The target was a DUF4375 domain-containing protein from a Chloroflexota bacterium.

Target sequence: MSEQPNQDRVAALLKDALDGDLAHIDELRRASQEQLHLAGQALGGELTFGRMTVLRVLRDWRDGKLTNEQVHWWALLMFVGAFPEEWTPYGWRSHFSSQSIQVDYSDDEDVNDIVFELKDLGDFDDEGRIAAEVDNMIRQLSDS

Starting minibinder sequence: PSAEEVIEIAKSAIEFVEENAEELINSDDPSTLEAAWEVLDDLFEVAVVHESKEAYALFRQLEKKLVKIRRKSWKR

Predicted structure:
């Protein structure tokens, strides 16, 4: 039996994800769409993250602390406002047209472009291409 | 619609969205964007079912444009 986190826990885990702390991203992934929506409202409705959040995720990923799937889940949540649904012949379609939270990320195009690339990890044959760029992505966000 | 028809509709949608981005950002009528989101869903289905790299490339292109327009519409 899958255990959903309680509502106060979901809000705390969503805040961690916005700060780039994905240690409990698997638990956040089990929250319902309604729980995520309510958690987003509890955190102020319009959620933000920035360059330092993305750097933290990239460094943890490079260091082997995060799987490609975990990075994909996080990036899709930040980009679309929802976690991916389970794969079915018809499943992927619904998560691209809906959102649970409203995430407003930086006018910084580098941050936005990197999150866009990361949300494609594990989709089709892009995984190797994206992984090969991790050091460049970190360097790009670390320098001015 | 056939896979080929979806791909052609998607190319037209990308061009339209690209040429009309500012109008779409400022519009009070959601119907054009809703139609474009439906094309995106159809395009993803074609990419998956037919293992179409072309459809997937178009999907990524249209998705990026639509999400950017949606985000800019929020800030307006």
């Amino acid at each position: 039996m899958s255990e959903q986190p309680n509502q106060d826990r979901v809000a705390a885990l969503l805040k961690d994800a916005l700060d780039g702390d994905l240690a409990h991203i698997d638990e956040l992934r089990r929250a319902s769409q309604e729980q995520l929506h309510l958690a987003g409202q509890a955190l102020g409705g319009e959620l933000t993250f920035g360059r330092m959040t993305v750097l933290r995720v990239l460094r943890d990923w490079r260091d082997g602390k995060l799987t490609n799937e975990q990075v994909h889940w996080w990036a899709l949540l930040m980009f679309v406002g929802a976690f991916p649904e389970e794969w079915t012949p018809y499943g992927w379609r619904s998560h691209f047209s809906s959102q649970s939270i409203q995430v407003d990320y930086s006018d910084d195009e580098d941050v936005n472009d990197i999150v866009f690339e990361l949300k494609d990890l594990g989709d089709f044959d892009d995984e190797g291409r994206i992984a090969a760029e991790v050091d460049n992505m970190i360097r790009q966000l670390s320098d001015s | 619609p056939s896979a080929e028809e979806v791909i052609e509709i998607a190319k037209s949608a990308i061009e339209f969205v690209e040429e009309n981005a500012e109008e779409l950002i400022n519009s009070d009528d959601p119907s054009t964007l809703e139609a474009a989101w439906e094309v995106l869903d159809d395009l993803f289905e074609v990419a998956v079912v037919h293992e179409s790299k072309e459809a997937y490339a178009l999907f990524r292109q249209l998705e990026k444009k639509l999400v950017k327009i949606r985000r800019k519409s929020w800030k307006r």

Every structure and effect on binding described here was computed, not measured.

In the first trial, the binder's Asp41 to Glu variant was predicted to bind on par with the starting design. Asp41, in helix 2, lay against the target's Arg93, while the longer Glu only grazed Ser94 and His95. Neither contact seemed to matter much here, and the starting sequence remained the working design.

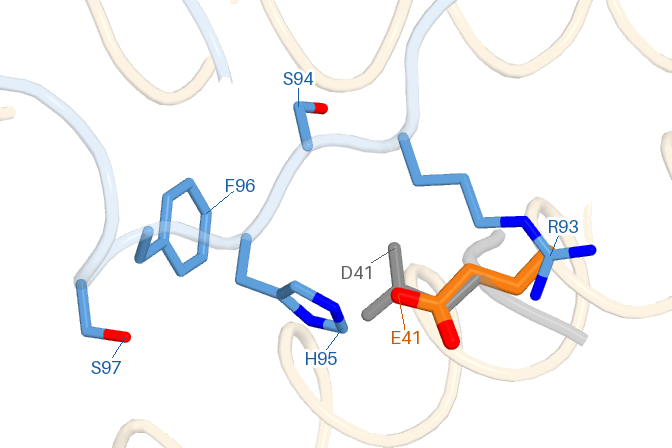
Asp41 to Glu is shown near target Arg93, Ser94 and His95, with the old side chain gray, the new one orange and the target's residues blue. The close-ups each come from a single predicted structure, whose polar contacts are dashed; the description keeps to bonds found in a majority of the models.

Following Trp74 to His, in helix 3, modelled binding was essentially unaltered. Trp had rested on the target's Gln99 and Gln102; His met only Gln102, but hydrogen-bonded to it. That bond may have compensated for the smaller ring. Trp74 stayed.

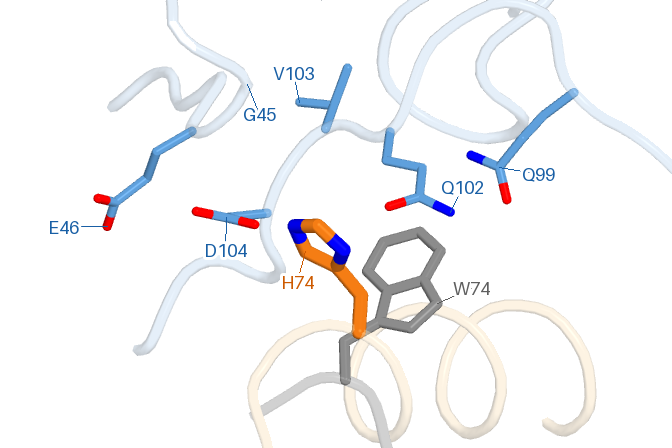
Trp74 to His is shown with target Gln99 and Gln102.

Glu63 to Arg was predicted to leave the binder far less able to bind. Glu63, in helix 3, had touched the target's Phe79 and formed a salt bridge with Lys119. The variant could not be placed reliably and was dropped. Reversing the charge probably turned attraction to that lysine into repulsion.

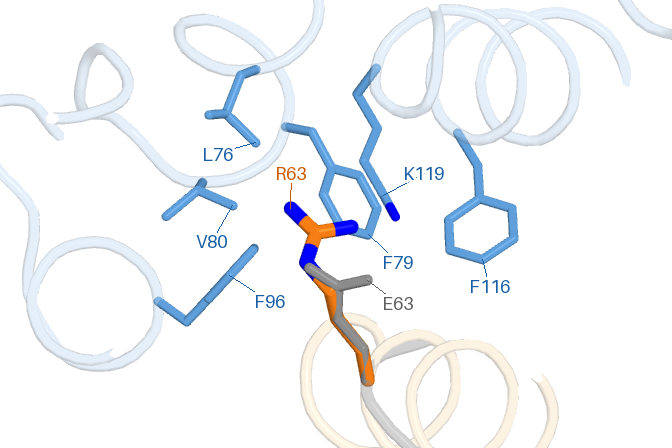
Glu63 to Arg is overlaid on the earlier pose, beside target Phe79 and Lys119.

Val48 to His, in helix 2, was expected to strengthen the complex greatly. Both side chains sat against the target's Phe124, though a flat imidazole may suit that aromatic ring better. Elsewhere, binder Leu40 gained contact with target Phe96, and binder Asp41 gained hydrogen bonds to target Ser94 and the Phe96 backbone, suggesting a better-seated helix. This became the working design.

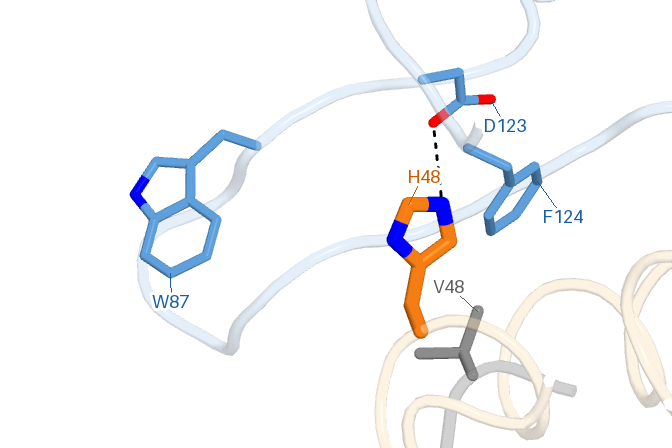
Val48 to His is shown with target Trp87, Asp123 and Phe124.

The Trp37 to Phe variant showed weaker predicted binding than the working design. In helix 2, Trp had covered the target's Phe96 and Ser97, whereas Phe reached only Phe96, and binder Asp41 lost its new hydrogen bonds. The larger ring, which may have steadied this target loop, was retained.

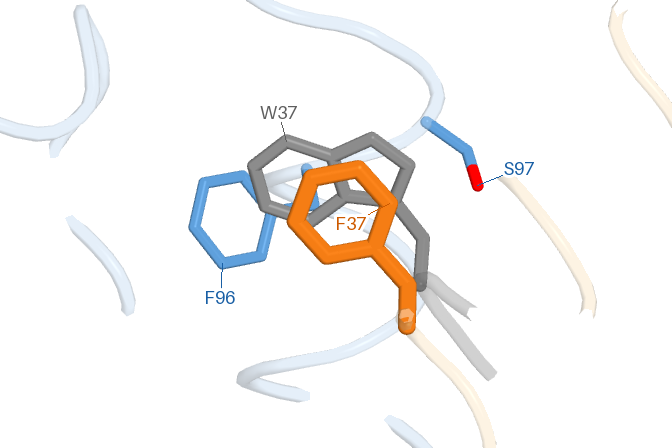
Trp37 to Phe is shown with target Phe96 and Ser97.

Following Phe59 to Lys and Arg60 to Leu, both in helix 3, computed binding was sharply reduced. Phe59 had leaned on the target's Phe96, while Arg60 had formed salt bridges with target Glu117 and Asp120. No trustworthy pose emerged, and the pair was discarded. Losing either the aromatic contact or the charge pairing could have been responsible.

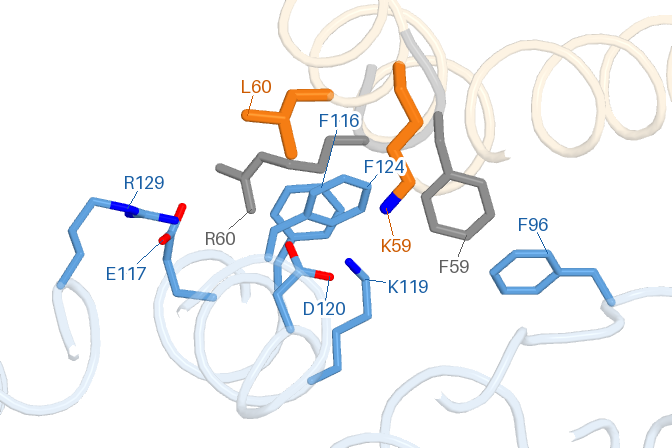
Phe59 to Lys and Arg60 to Leu are shown with target Phe96, Glu117 and Asp120.

Phe44 to Asn with Lys64 to Tyr was predicted to leave the binder better able to bind. In helix 2, Phe44 had pressed against the target's Glu85, Ser94 and Phe96; Asn hydrogen-bonded to Glu85 and Ser94 and touched Trp92. In helix 3, Tyr64 replaced a salt bridge to target Asp113 with hydrogen bonds to Asn112 and Asp113, keeping contact with Phe116. Both seemed suited to these partly polar patches, though neither could be credited alone. Both entered the working design.

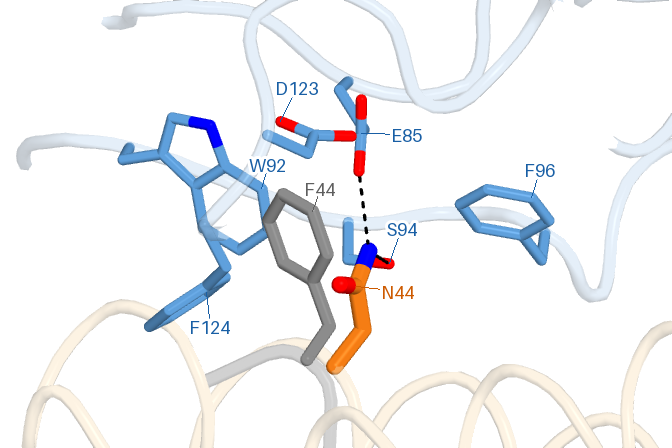
Phe44 to Asn is shown with target Glu85, Trp92 and Ser94.

Asp41 to Tyr with Phe59 to Ile was expected to weaken the complex severely. Asp41 had been hydrogen-bonding along the target's Ser94 to Ser97 stretch, where a bulky ring probably could not fit; Tyr lay against Tyr90 instead. Ile59 gave up target Phe96 and merely brushed Phe124. Neither mutation was kept.

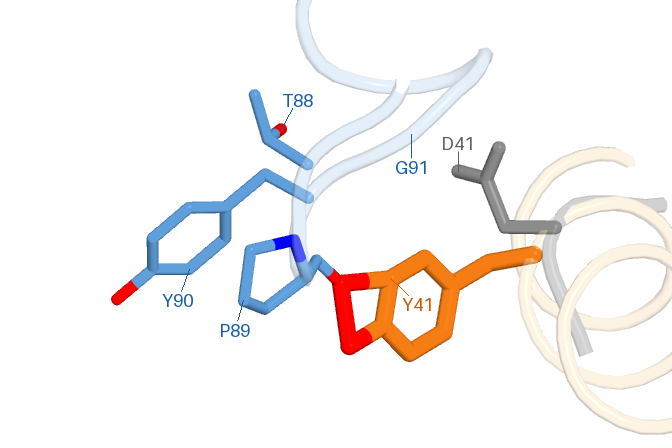
Asp41 to Tyr is shown near target Pro89 and Tyr90, with the old binder overlaid on the new pose.

The variant with Asn44 to Leu and Tyr56 to Phe showed much weaker predicted binding than the working design. Leu44 still touched the target's Trp92 but could not hydrogen-bond to Glu85 or Ser94. Phe56, in helix 3, stayed against target Asp123 and Phe124 but lacked the hydroxyl that had bonded to Asp120 and Asp123. Nonpolar contact alone apparently fell short, and the pair was dropped.

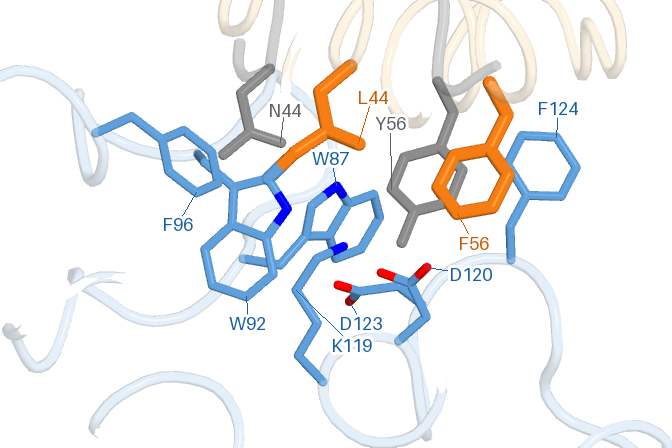
Asn44 to Leu and Tyr56 to Phe are shown with target Trp92, Asp120, Asp123 and Phe124.

Following Tyr56 to Ile and Arg70 to Lys, modelled binding fell steeply. Ile56 kept only the contact with target Phe124. Arg70, in helix 3, had hydrogen-bonded to the target's Gln99 and Val80 backbone; Lys turned to the Phe96 backbone, and the binder shifted. Lost polar anchors at either position may explain the fall. The working design stood.

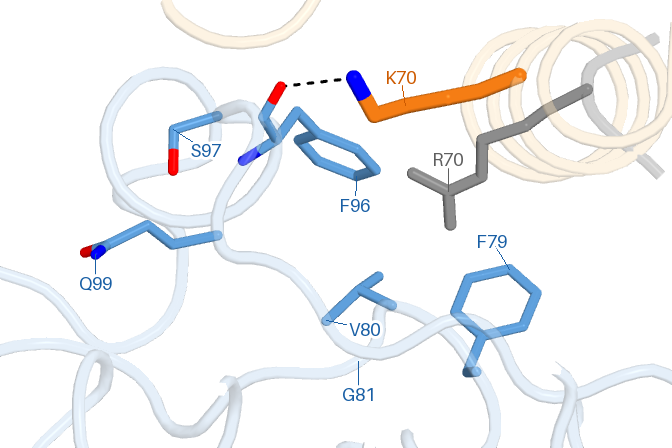
Arg70 to Lys is shown with target Val80, Phe96 and Gln99.

Phe59 to Tyr with Arg60 to Lys was predicted to make the binder much less able to bind. Lys60 preserved the salt bridges to target Glu117 and Asp120, but Tyr59 left target Phe96 and scarcely reached Trp92 as the binder moved. The added hydroxyl may have been poorly tolerated, although it was not tested alone. Both mutations were set aside.

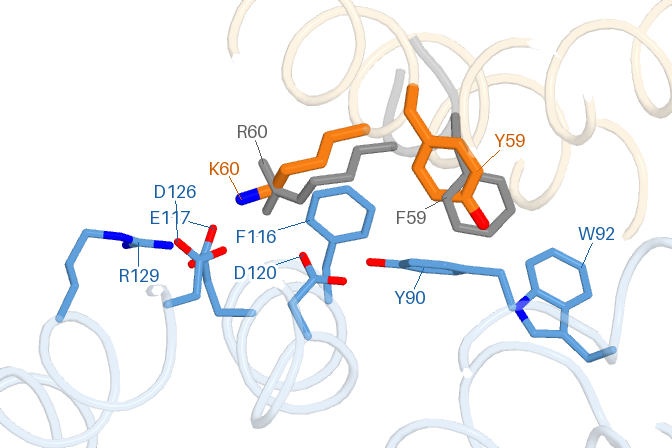
Phe59 to Tyr and Arg60 to Lys are shown with target Trp92, Glu117 and Asp120.

Leu40 to Val with Asn44 to Gln, both in helix 2, was expected to weaken the complex greatly. The shorter Val no longer reached the target's Phe96, while the longer Gln lost the hydrogen bonds to Glu85 and Ser94. Length seemed to matter even with the chemistry conserved, and neither was carried forward.

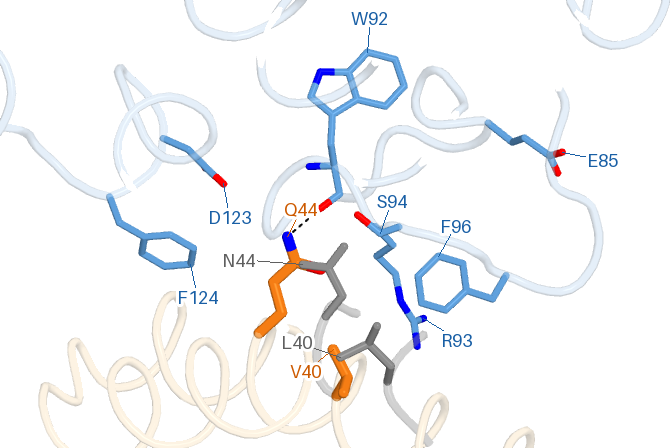
Leu40 to Val and Asn44 to Gln are shown with target Glu85, Ser94 and Phe96.

The variant with Asn44 to Tyr and Arg71 to Val was predicted to bind more weakly than the working design. Tyr44 kept a hydrogen bond to target Glu85, but not to Ser94. Arg71, in helix 3, had bonded to the target backbone at Met78, Phe79 and Val103 and paired with Asp104; Val simply rested on Asp104. These polar losses probably accounted for the decline, and the variant was dropped.

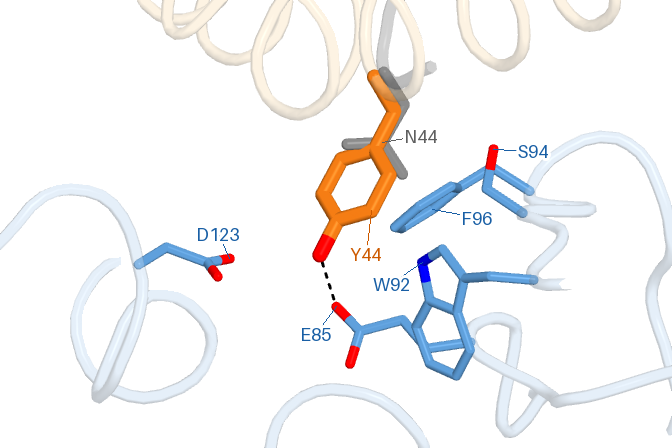
Asn44 to Tyr is shown with target Glu85, Ser94 and Phe96.

Following Glu63 to Ser and Arg70 to Ile, computed binding was greatly reduced. The variant had no dependable pose and was not kept. Ser was presumably unable to replace the salt bridge to target Lys119, and Ile offered no side-chain hydrogen bonds for target Val80 or Gln99.

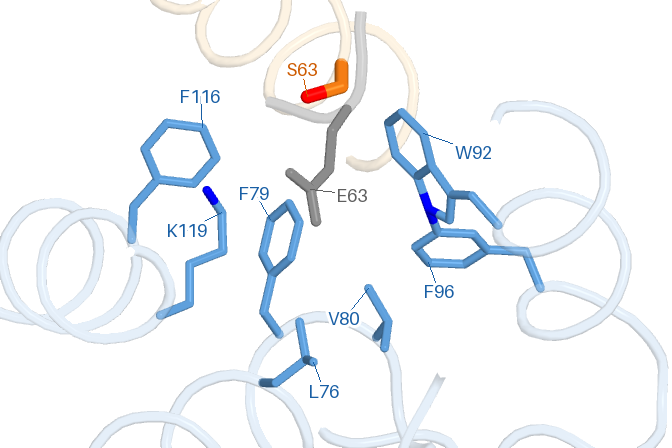
Glu63 to Ser is shown with target Phe79, Val80 and Lys119.

Asp41 to Glu, tried on the current working design, was predicted to leave it far less able to bind. Asp's hydrogen bonds along the target's Ser94 to Ser97 gave way to glancing contacts with Arg93 and Ser94, and the binder shifted. In the first trial there had been no such network to lose; now one extra methylene apparently disrupted it. Asp41 stayed.

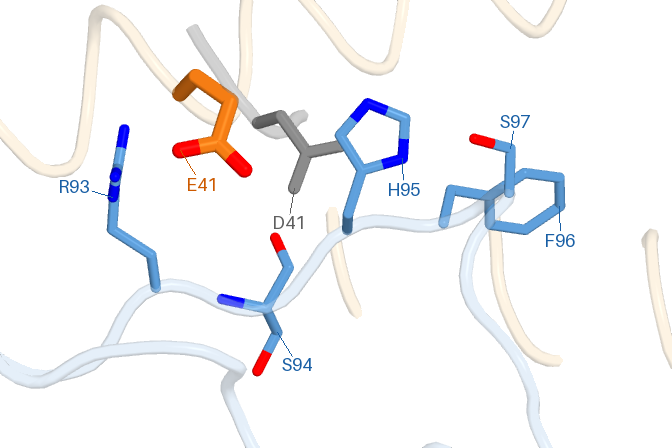
Asp41 to Glu is shown along target Arg93 through Ser97.

Phe59 to Tyr with Tyr64 to His was expected to weaken the complex severely. Tyr59 lost the target's Phe96 and found no lasting partner. His64 remained on target Phe116 but, perhaps being too short, made no hydrogen bonds to Asn112 or Asp113. Either loss could have mattered, and the pair was discarded.

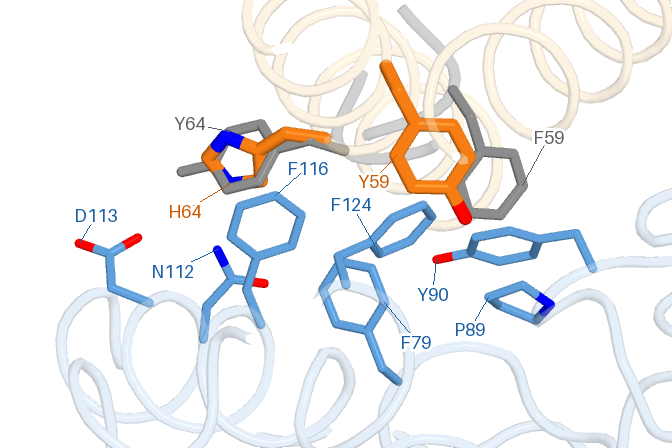
Phe59 to Tyr and Tyr64 to His are shown with target Asn112, Asp113 and Phe116.

The variant with Glu51 to Asp and Val67 to Arg showed far weaker modelled binding than the working design. Loop position 51 only skimmed the target's Phe124 with either residue. Val67, in helix 3, had sat on target Phe79; Arg spread onto Val80 and Phe96 too, while binder Asp41 lost its hold on target Ser94. A long, charged side chain may have crowded this hydrophobic patch. Neither mutation was adopted.

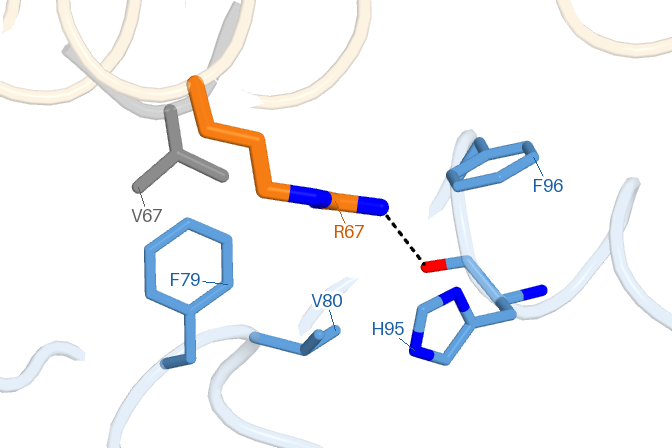
Val67 to Arg is shown with target Phe79, Val80 and Phe96.

Following Pro30 to Asn and Glu51 to Lys, predicted binding dropped sharply. Position 30, in helix 2, had no stable target contact before or after, and position 51 lost only a faint touch on target Phe124. The binder shifted, but these local contacts did not explain why. The working design was unchanged.

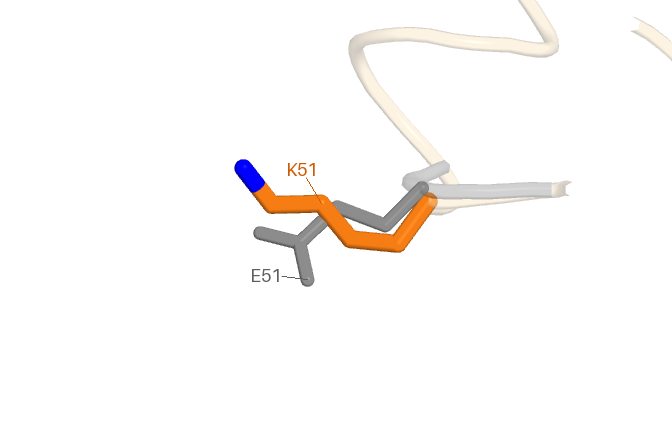
Glu51 to Lys is shown with the old binder overlaid on the new pose and no target residue near enough to draw.

The best design overall carried Val48 to His, Phe44 to Asn and Lys64 to Tyr. It had a confidently modelled interface and was predicted to bind far better than the start.

Final sequence: PSAEEVIEIAKSAIEFVEENAEELINSDDPSTLEAAWEVLDDLNEVAHVHESKEAYALFRQLEYKLVKIRRKSWKR

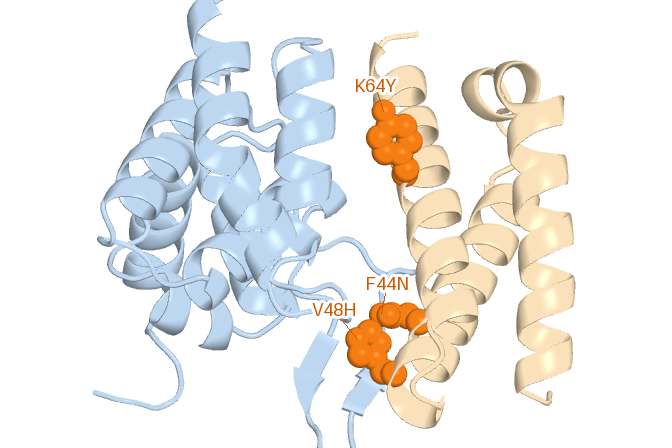
The final complex is shown with the target pale blue, the binder pale orange and the mutated side chains as orange spheres.

On binder helix 2, the predictions favored His48 against target Phe124, the only gain traced to a single mutation. They also favored short hydrogen-bonding side chains: Asp41 for the target's Ser94 to Ser97, and Asn44 for its Glu85 and Ser94. Around target Phe96, they preferred the binder's hydrophobic Trp37, Leu40 and Phe59.

On helix 3, they favored tyrosines at 56 and 64, each combining aromatic contact with hydrogen bonds to target acids, and a small hydrophobic Val67 on target Phe79. Complementary charges completed the face, with binder Arg60 meeting target Glu117 and Asp120, binder Glu63 meeting Lys119, and binder Arg71 meeting Asp104. Binder Arg70 and Arg71 also held the target backbone.

Many of these preferences rested on paired mutations. With that caution, the predictions argued against reversing the charge at binder position 63, replacing Phe59, putting a bulky charge at 67, stripping away hydrogen-bonding groups, or lengthening Asp41 once its network had formed.